Q: The target is a VOC family protein from Paracoccus: MQFIPYLSFQGECRPAFTTYAEIFDGTLELMPFSDMPPGDGMPSLPPEQAGWIMHGSVTLPDGGLLMGADMPPQFGGERMAGASVAISLPSPAEVNRVFDALKVDAQTIAMEVGPTFFSPAFGMLTDRFGTSWMIMTEPQ

The starting binder is a nanobody, numbered sequentially along its chain: QVQLVESGGGLVRTGGSLRLSCAASGSIYRFPVSKWYRQAPGLQREWIATILPGGGTFYASSVEGRFTGSRENEETVYLYLNNLEPEDTAVYYCEVFDIKTKENYWGQGTQVTVSS

Computed backbone of the complex, before any changes:
Amino acid sequence: MQFIPYLSFQGECRPAFTTYAEIFDGTLELMPFSDMPPGDGMPSLPPEQAGWIMHGSVTLPDGGLLMGADMPPQFGGERMAGASVAISLPSPAEVNRVFDALKVDAQTIAMEVGPTFFSPAFGMLTDRFGTSWMIMTEPQ
Amino acid sequence: QVQLVESGGGLVRTGGSLRLSCAASGSIYRFPVSKWYRQAPGLQREWIATILPGGGTFYASSVEGRFTGSRENEETVYLYLNNLEPEDTAVYYCEVFDIKTKENYWGQGTQVTVSS
């Protein structure tokens, strides 16, 4: 059994997952709505949603998986809220590297990386794509 | 070798409700898009609902407001049929798109019969 984050975007999925694949050294797969097989039940998207991603994933070297999509609002899609993706990394150096990469043009920096009672390096942010992260050092 | 099993059909009176289910062999995250179709005797197969990854849904006008599709766990997609009418009598099929093979797969169907 695995818990896999499924992230909801409204046009940001491709640049977000491209960025995450680079930061985490992962393998990117993206499937736009335009690549759907022909058939009923997929009405035309308006021009502003051209190239939106129907399904995307980043597969990490350790086998971990991050998934997401551009979820059109006319079909019930909503922006992400009320949840964070938590990451444990091997060292404070890795925590700082990943945090600094994600904080470029971040929407909110809730906590800059610093020591806490439970971790020598912990930070919290919502990145420029709307994904909220908690990034910390692995427990020993 | 994707195998889909629809279930939950049956006989119901006008105004009644049913819940159809579509179980796929394997993880539902391998099948990010699911669709429901129906076929009444002597008519063409009609698309009725699409369930997108992350829970987005949309419906044919003939069923909008009465039917609700959802993905409630990794293996099963549901279609809730409410306020059923005799015109809803049909065999109901689910279709999934397999992200690995890039092909669509169909179930064998489940019969819904609505009596007046």

How does it sit?

A: All structures and binding effects here are model predictions, untested in the lab. The binder's CDR1 sets Tyr29 on the target's Met67, Pro32 on His55, and Val33 on Met36 and Met54. In CDR2, Leu52, Pro53 and Phe58 cover a hydrophobic patch including the target's Tyr6, Phe33, Met42 and Phe75. In CDR3, Phe97 meets Met31 and Pro37, and Ile99 meets His55. The binder's Lys35 and Thr50 hydrogen-bond to the target backbone at Asp40 and Gly41, respectively. This design is the first reference, the best so far, on which each mutant is built and judged.

Q: How would binding shift if the binder took on P53L?

A: It would probably not shift, so the reference stays. Leucine keeps proline's contact with the target's Tyr6 but gives up Met54, while the binder's Leu52 and Phe58 lose some packing. The longer side chain seems to bring no net benefit here.

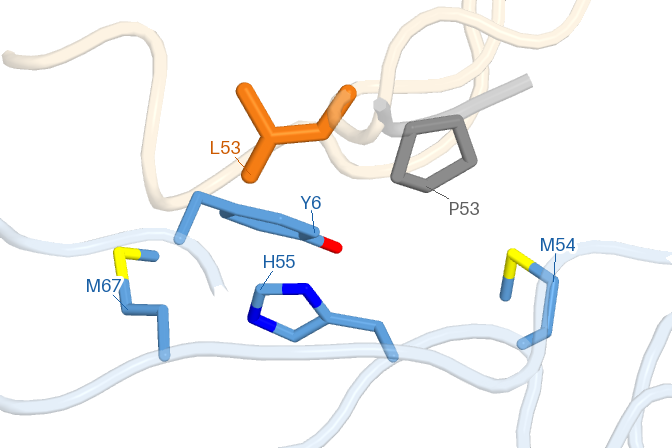
P53L beside target Tyr6, Met54, His55 and Met67, with the old side chain gray, the new one orange and target residues blue. In every panel, a dashed line is a polar contact in that particular model; the discussion ignores those that don't recur across predictions.

Q: After T50S, G54I and I99E, does binding go down?

A: Yes, it is predicted to fall sharply, and the edits are dropped. Thr50 bonded to the target's Gly41, Gly54 grazed Tyr6 and Met71, and Ile99 lay against His55. The mutant has no reliable pose, so crowding at 54 or an ill-placed charge at 99 are only guesses.

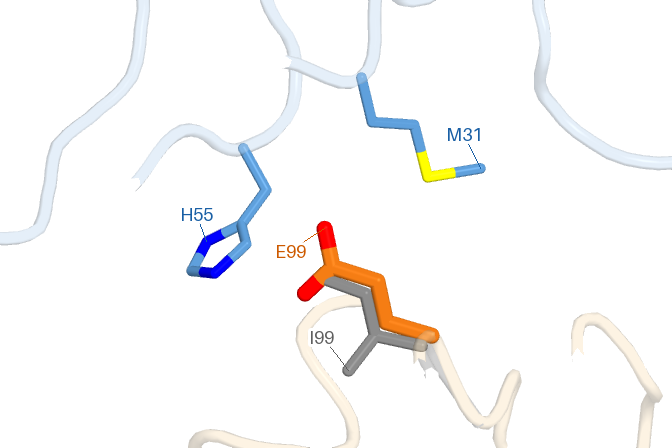
I99E laid onto the earlier design's pose, with target Met31 and His55.

Q: What's the verdict on F58A?

A: Indifferent: no real change is predicted, and the reference stands. The ring covered the target's Gly41, Met42, Pro43 and Phe75; alanine reaches only Phe75. New packing by the binder's Pro32 and Lys102 may compensate, and the ring appears dispensable.

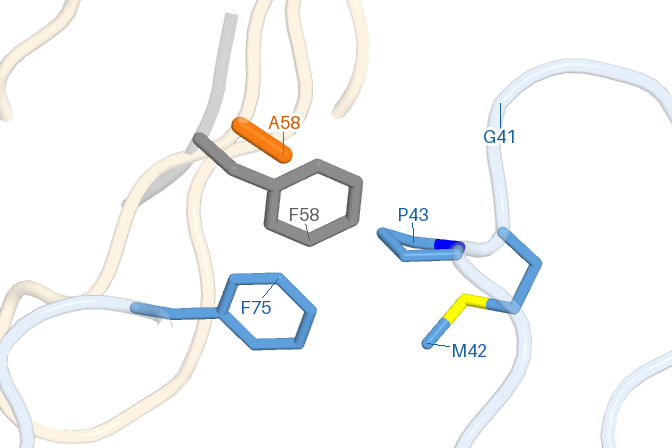
F58A with target Gly41, Met42, Pro43 and Phe75.

Q: If we swap in P53M, G54V and G56E, does the binder hold on differently?

A: Not really, by prediction, so none is kept. The binder's Met53 moves to the target's His55, Val54 takes over Tyr6, and Glu56 finds no steady partner. Lys35 and Thr50 lose their original hydrogen bonds, but Trp47 and Thr50 now bond to the target's Asp40 backbone. It looks like an even trade.

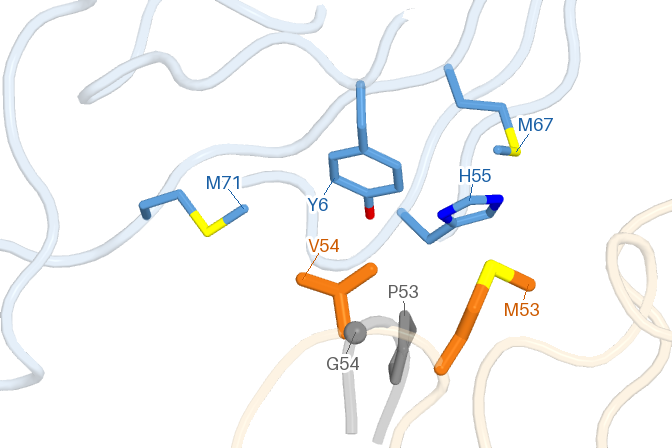
P53M and G54V, the old binder laid onto the new pose, with target Tyr6, His55, Met67 and Met71.

Q: What would Y29N, L52F and I99W do to binding?

A: They would probably strengthen it, and this mutant becomes the reference. In CDR1, Asn29 exchanges tyrosine's packing on the target's Met67 for a hydrogen bond to His55. Phe52 retains Phe33, Met42 and Phe75 and adds Met54. Trp99 leaves His55 for Met31, Asp35 and Met36. Broad rings suit flexible, nonpolar methionines, though the credit cannot be divided among the edits.

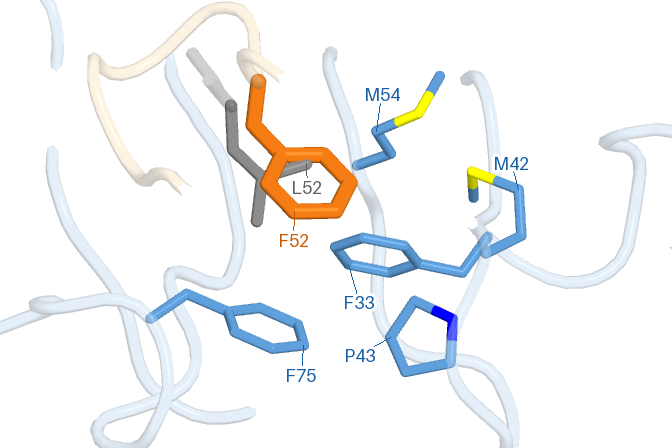
L52F with target Phe33, Met42, Pro43, Met54 and Phe75.

Q: Does binding drop with I28L, F58I and F97Y?

A: Yes, it is expected to drop, so we leave them behind. Ile28 in CDR1 lay on the target's His55 and Met67, contacts that leucine fails to hold. Ile58 keeps Gly41 but loses Pro43 and Phe75, while Tyr97 preserves Met36 and Pro37. The binder's Phe52 also leaves Phe75, so thinner coverage of that ring may contribute.

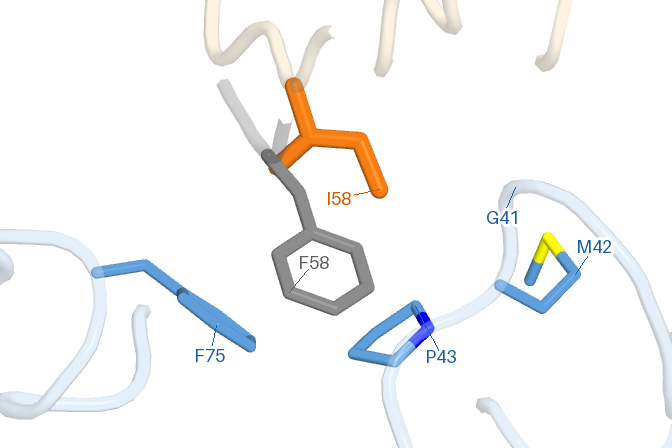
F58I with target Gly41, Met42, Pro43 and Phe75.

Q: And the verdict on N29G with P32G?

A: Unfavorable: weaker predicted binding, and the reference is unchanged. Asn29's bond to the target's His55 disappears, as does Pro32's packing on Met54 and His55. Glycines offer no side chain to replace these and may loosen CDR1.

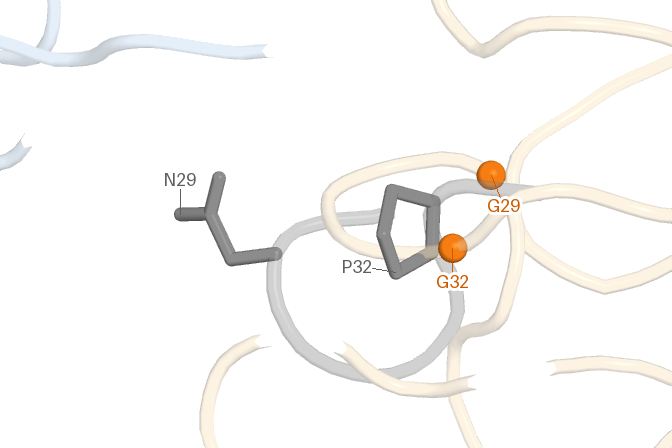
N29G and P32G, the old binder laid onto the new pose, with no target residue close enough to draw.

Q: With N29I, F52E and F58L, does the grip change?

A: Yes, it is predicted to weaken, and they are set aside. Ile29 cannot make the bond to the target's His55 and only brushes Glu29. Glu52 holds just Met54, and Leu58 just Pro43. A carboxylate probably suits this oily patch poorly, and a new salt bridge from the binder's Lys102 to the target's Asp35 does not rescue the mutant.

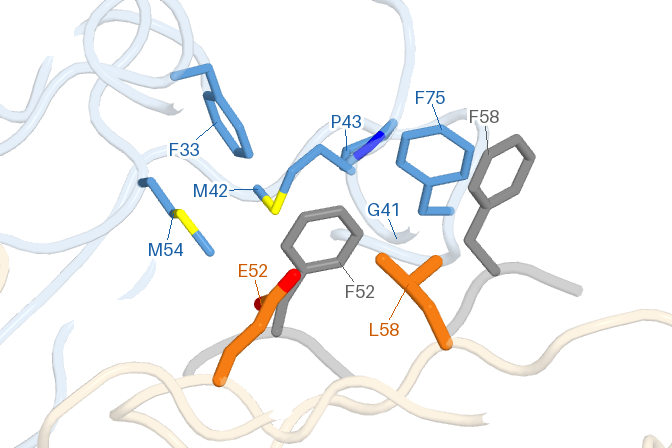
F52E and F58L with target Phe33, Gly41, Met42, Pro43, Met54 and Phe75.

Q: How would binding respond to N104M?

A: It would probably stay level, so Asn104 remains. This CDR3 residue only skims the target's Pro37, and methionine makes no lasting contact, suggesting a peripheral position.

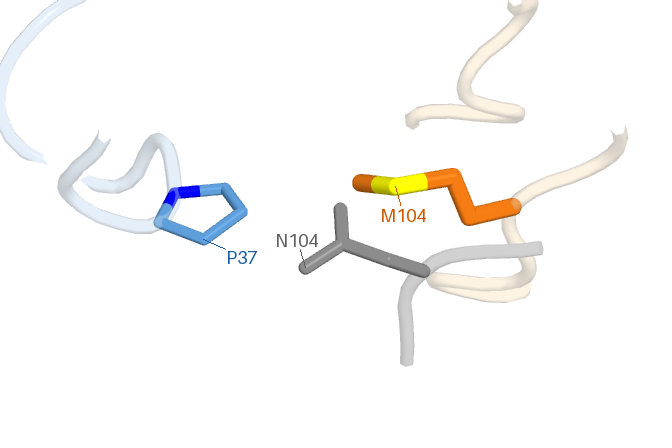
N104M with target Pro37.

Q: Does binding go down with P53L on the present reference?

A: No, it is predicted to go up, giving a new reference. Proline here lay on the target's Met54 and His55; leucine reaches Tyr6 and Met67 instead. The binder's Asn29 gains Leu65 and Met67, and Phe52 gains Met71, though Val33 loses Met36. This edit made no difference earlier, so its value apparently depends on the changes at 29, 52 and 99.

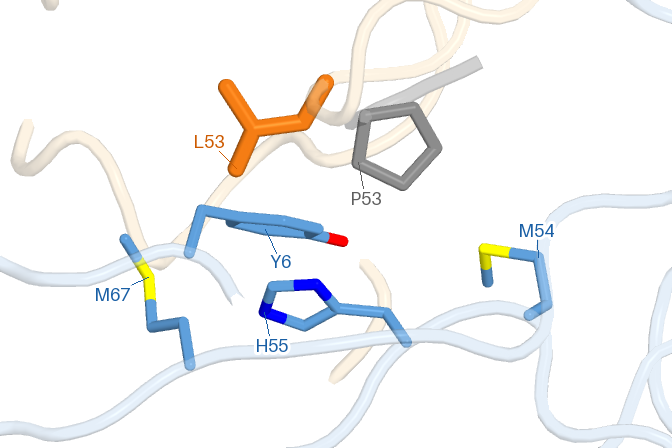
P53L with target Tyr6, Met54, His55 and Met67.

Q: What's the verdict on F58V and F97W?

A: Favorable: stronger predicted binding, and both enter the reference. Trp97 keeps the target's Met31, Met36 and Pro37 and extends to Met54, while the binder's Val33 regains Met36. Val58 gives up Gly41 and Met42 but holds Pro43 and Phe75. The larger ring plausibly fills the methionine cluster better, although neither edit appears alone.

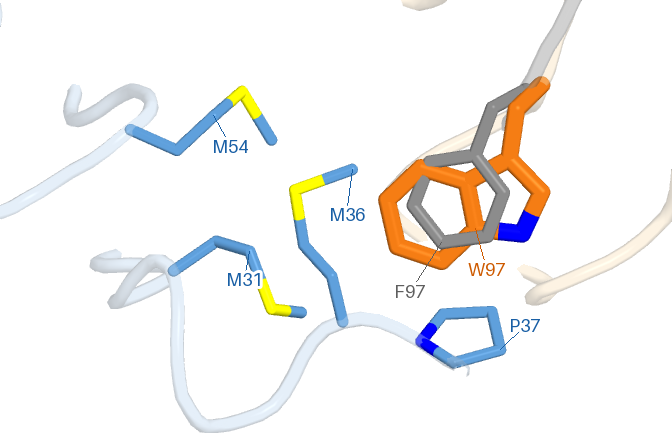
F97W with target Met31, Met36, Pro37 and Met54.

Q: If we bring in V33L, K35L and G56K, does it hold differently?

A: Yes, its predicted hold is far weaker, so the reference stays. Leu33 adds the target's Met54, and Lys56 touches Met71 and bonds to the Gly76 backbone. But Leu35 cannot replace lysine's bond to Asp40, and the binder's Thr50 and Asn29 lose theirs to Gly41 and Ser57. Those losses may outweigh the added contacts.

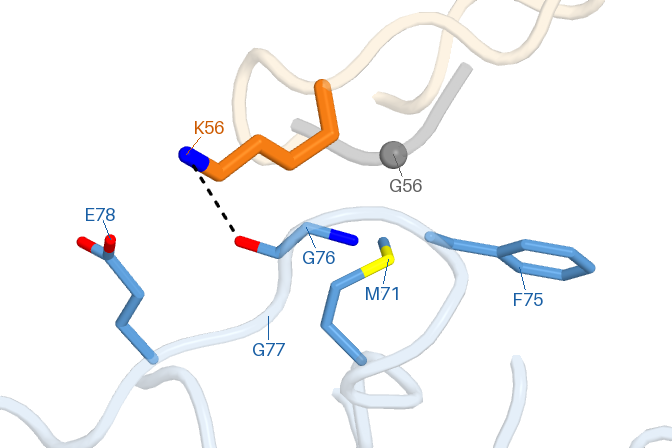
G56K with target Met71, Phe75, Gly76, Gly77 and Glu78.

Q: How would binding shift with P32M?

A: It would likely weaken greatly, and proline is retained. Methionine keeps the target's His55 but loses Met54. The binder's Asn29 also loses its bonds to His55 and Ser57 and its packing on Leu65, suggesting that proline's rigid ring positions the loop.

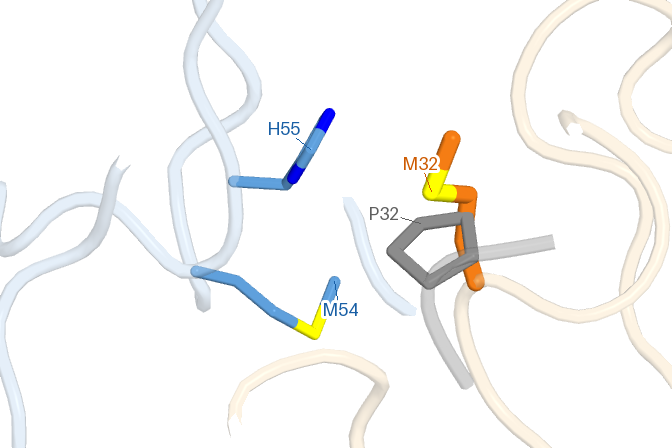
P32M with target Met54 and His55.

Q: Does binding go down after P32R?

A: Yes, steeply in the prediction, so again proline stays. Arginine likewise keeps only the target's His55, and Asn29 suffers the same losses. With charged and nonpolar replacements faring alike, shape probably matters more than charge.

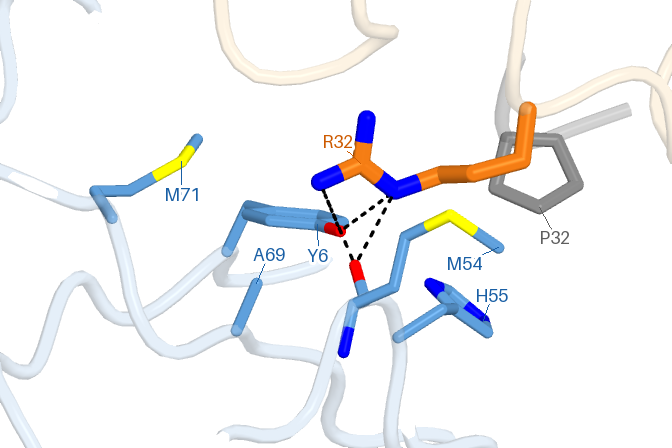
P32R with target Tyr6, Met54, His55, Ala69 and Met71.

Q: What's the verdict on K35S, W97Y and W99T?

A: Strongly unfavorable: much weaker predicted binding, and none is kept. Ser35 does not reach the target's Asp40, and Tyr97 loses Met36 and Met54. Trp99 had come to span Glu29, Leu30, Met31, His55 and Gly56, whereas threonine merely grazes Met31. The binder's Thr50 loses its Gly41 bond, and Lys100 its salt bridge to Glu29. The smaller side chains seem to undo several supports at once.

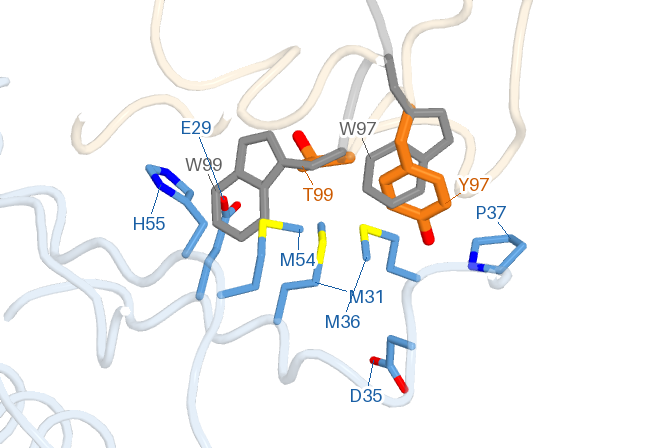
W99T and W97Y with target Glu29, Met31, Asp35, Met36, Pro37, Met54 and His55.

Q: Which design is best overall?

A: The one carrying Y29N, L52F, P53L, F58V, F97W and I99W, with a confidently modelled interface and far stronger predicted binding than the start: QVQLVESGGGLVRTGGSLRLSCAASGSINRFPVSKWYRQAPGLQREWIATIFLGGGTVYASSVEGRFTGSRENEETVYLYLNNLEPEDTAVYYCEVWDWKTKENYWGQGTQVTVSS

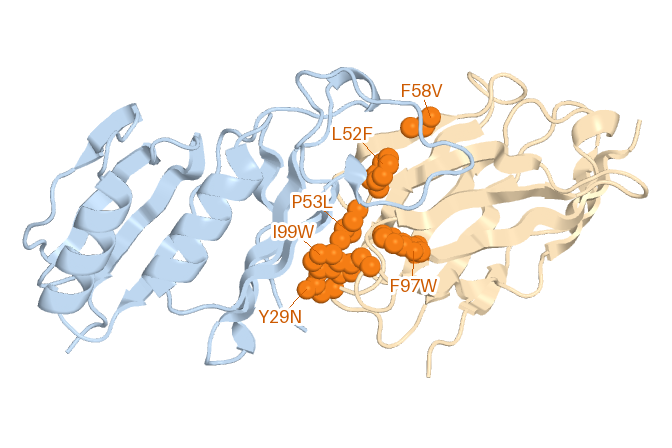
The final complex, target pale blue and binder pale orange, with side chains that differ from the start as orange spheres.

Q: What does this target want from a binder?

A: The predictions favor large aromatics on its methionine-rich surface: the binder's Phe52 against the target's Phe33, Met42, Met54 and Phe75, Trp97 among Met31, Met36 and Met54, and Trp99 across Met31 and His55. In that setting, leucine at 53 helps, reaching Tyr6, while a small nonpolar residue suffices at 58. They also favor keeping Pro32, Asn29 bonded to the target's His55 and Ser57, and Lys35 and Thr50 bonded to the backbone at Asp40 and Gly41.

The clearest thing to avoid is replacing Pro32. Charge at 52 or 99, losing Lys35 and shrinking the tryptophans also look unfavorable, though that evidence comes only from combined edits.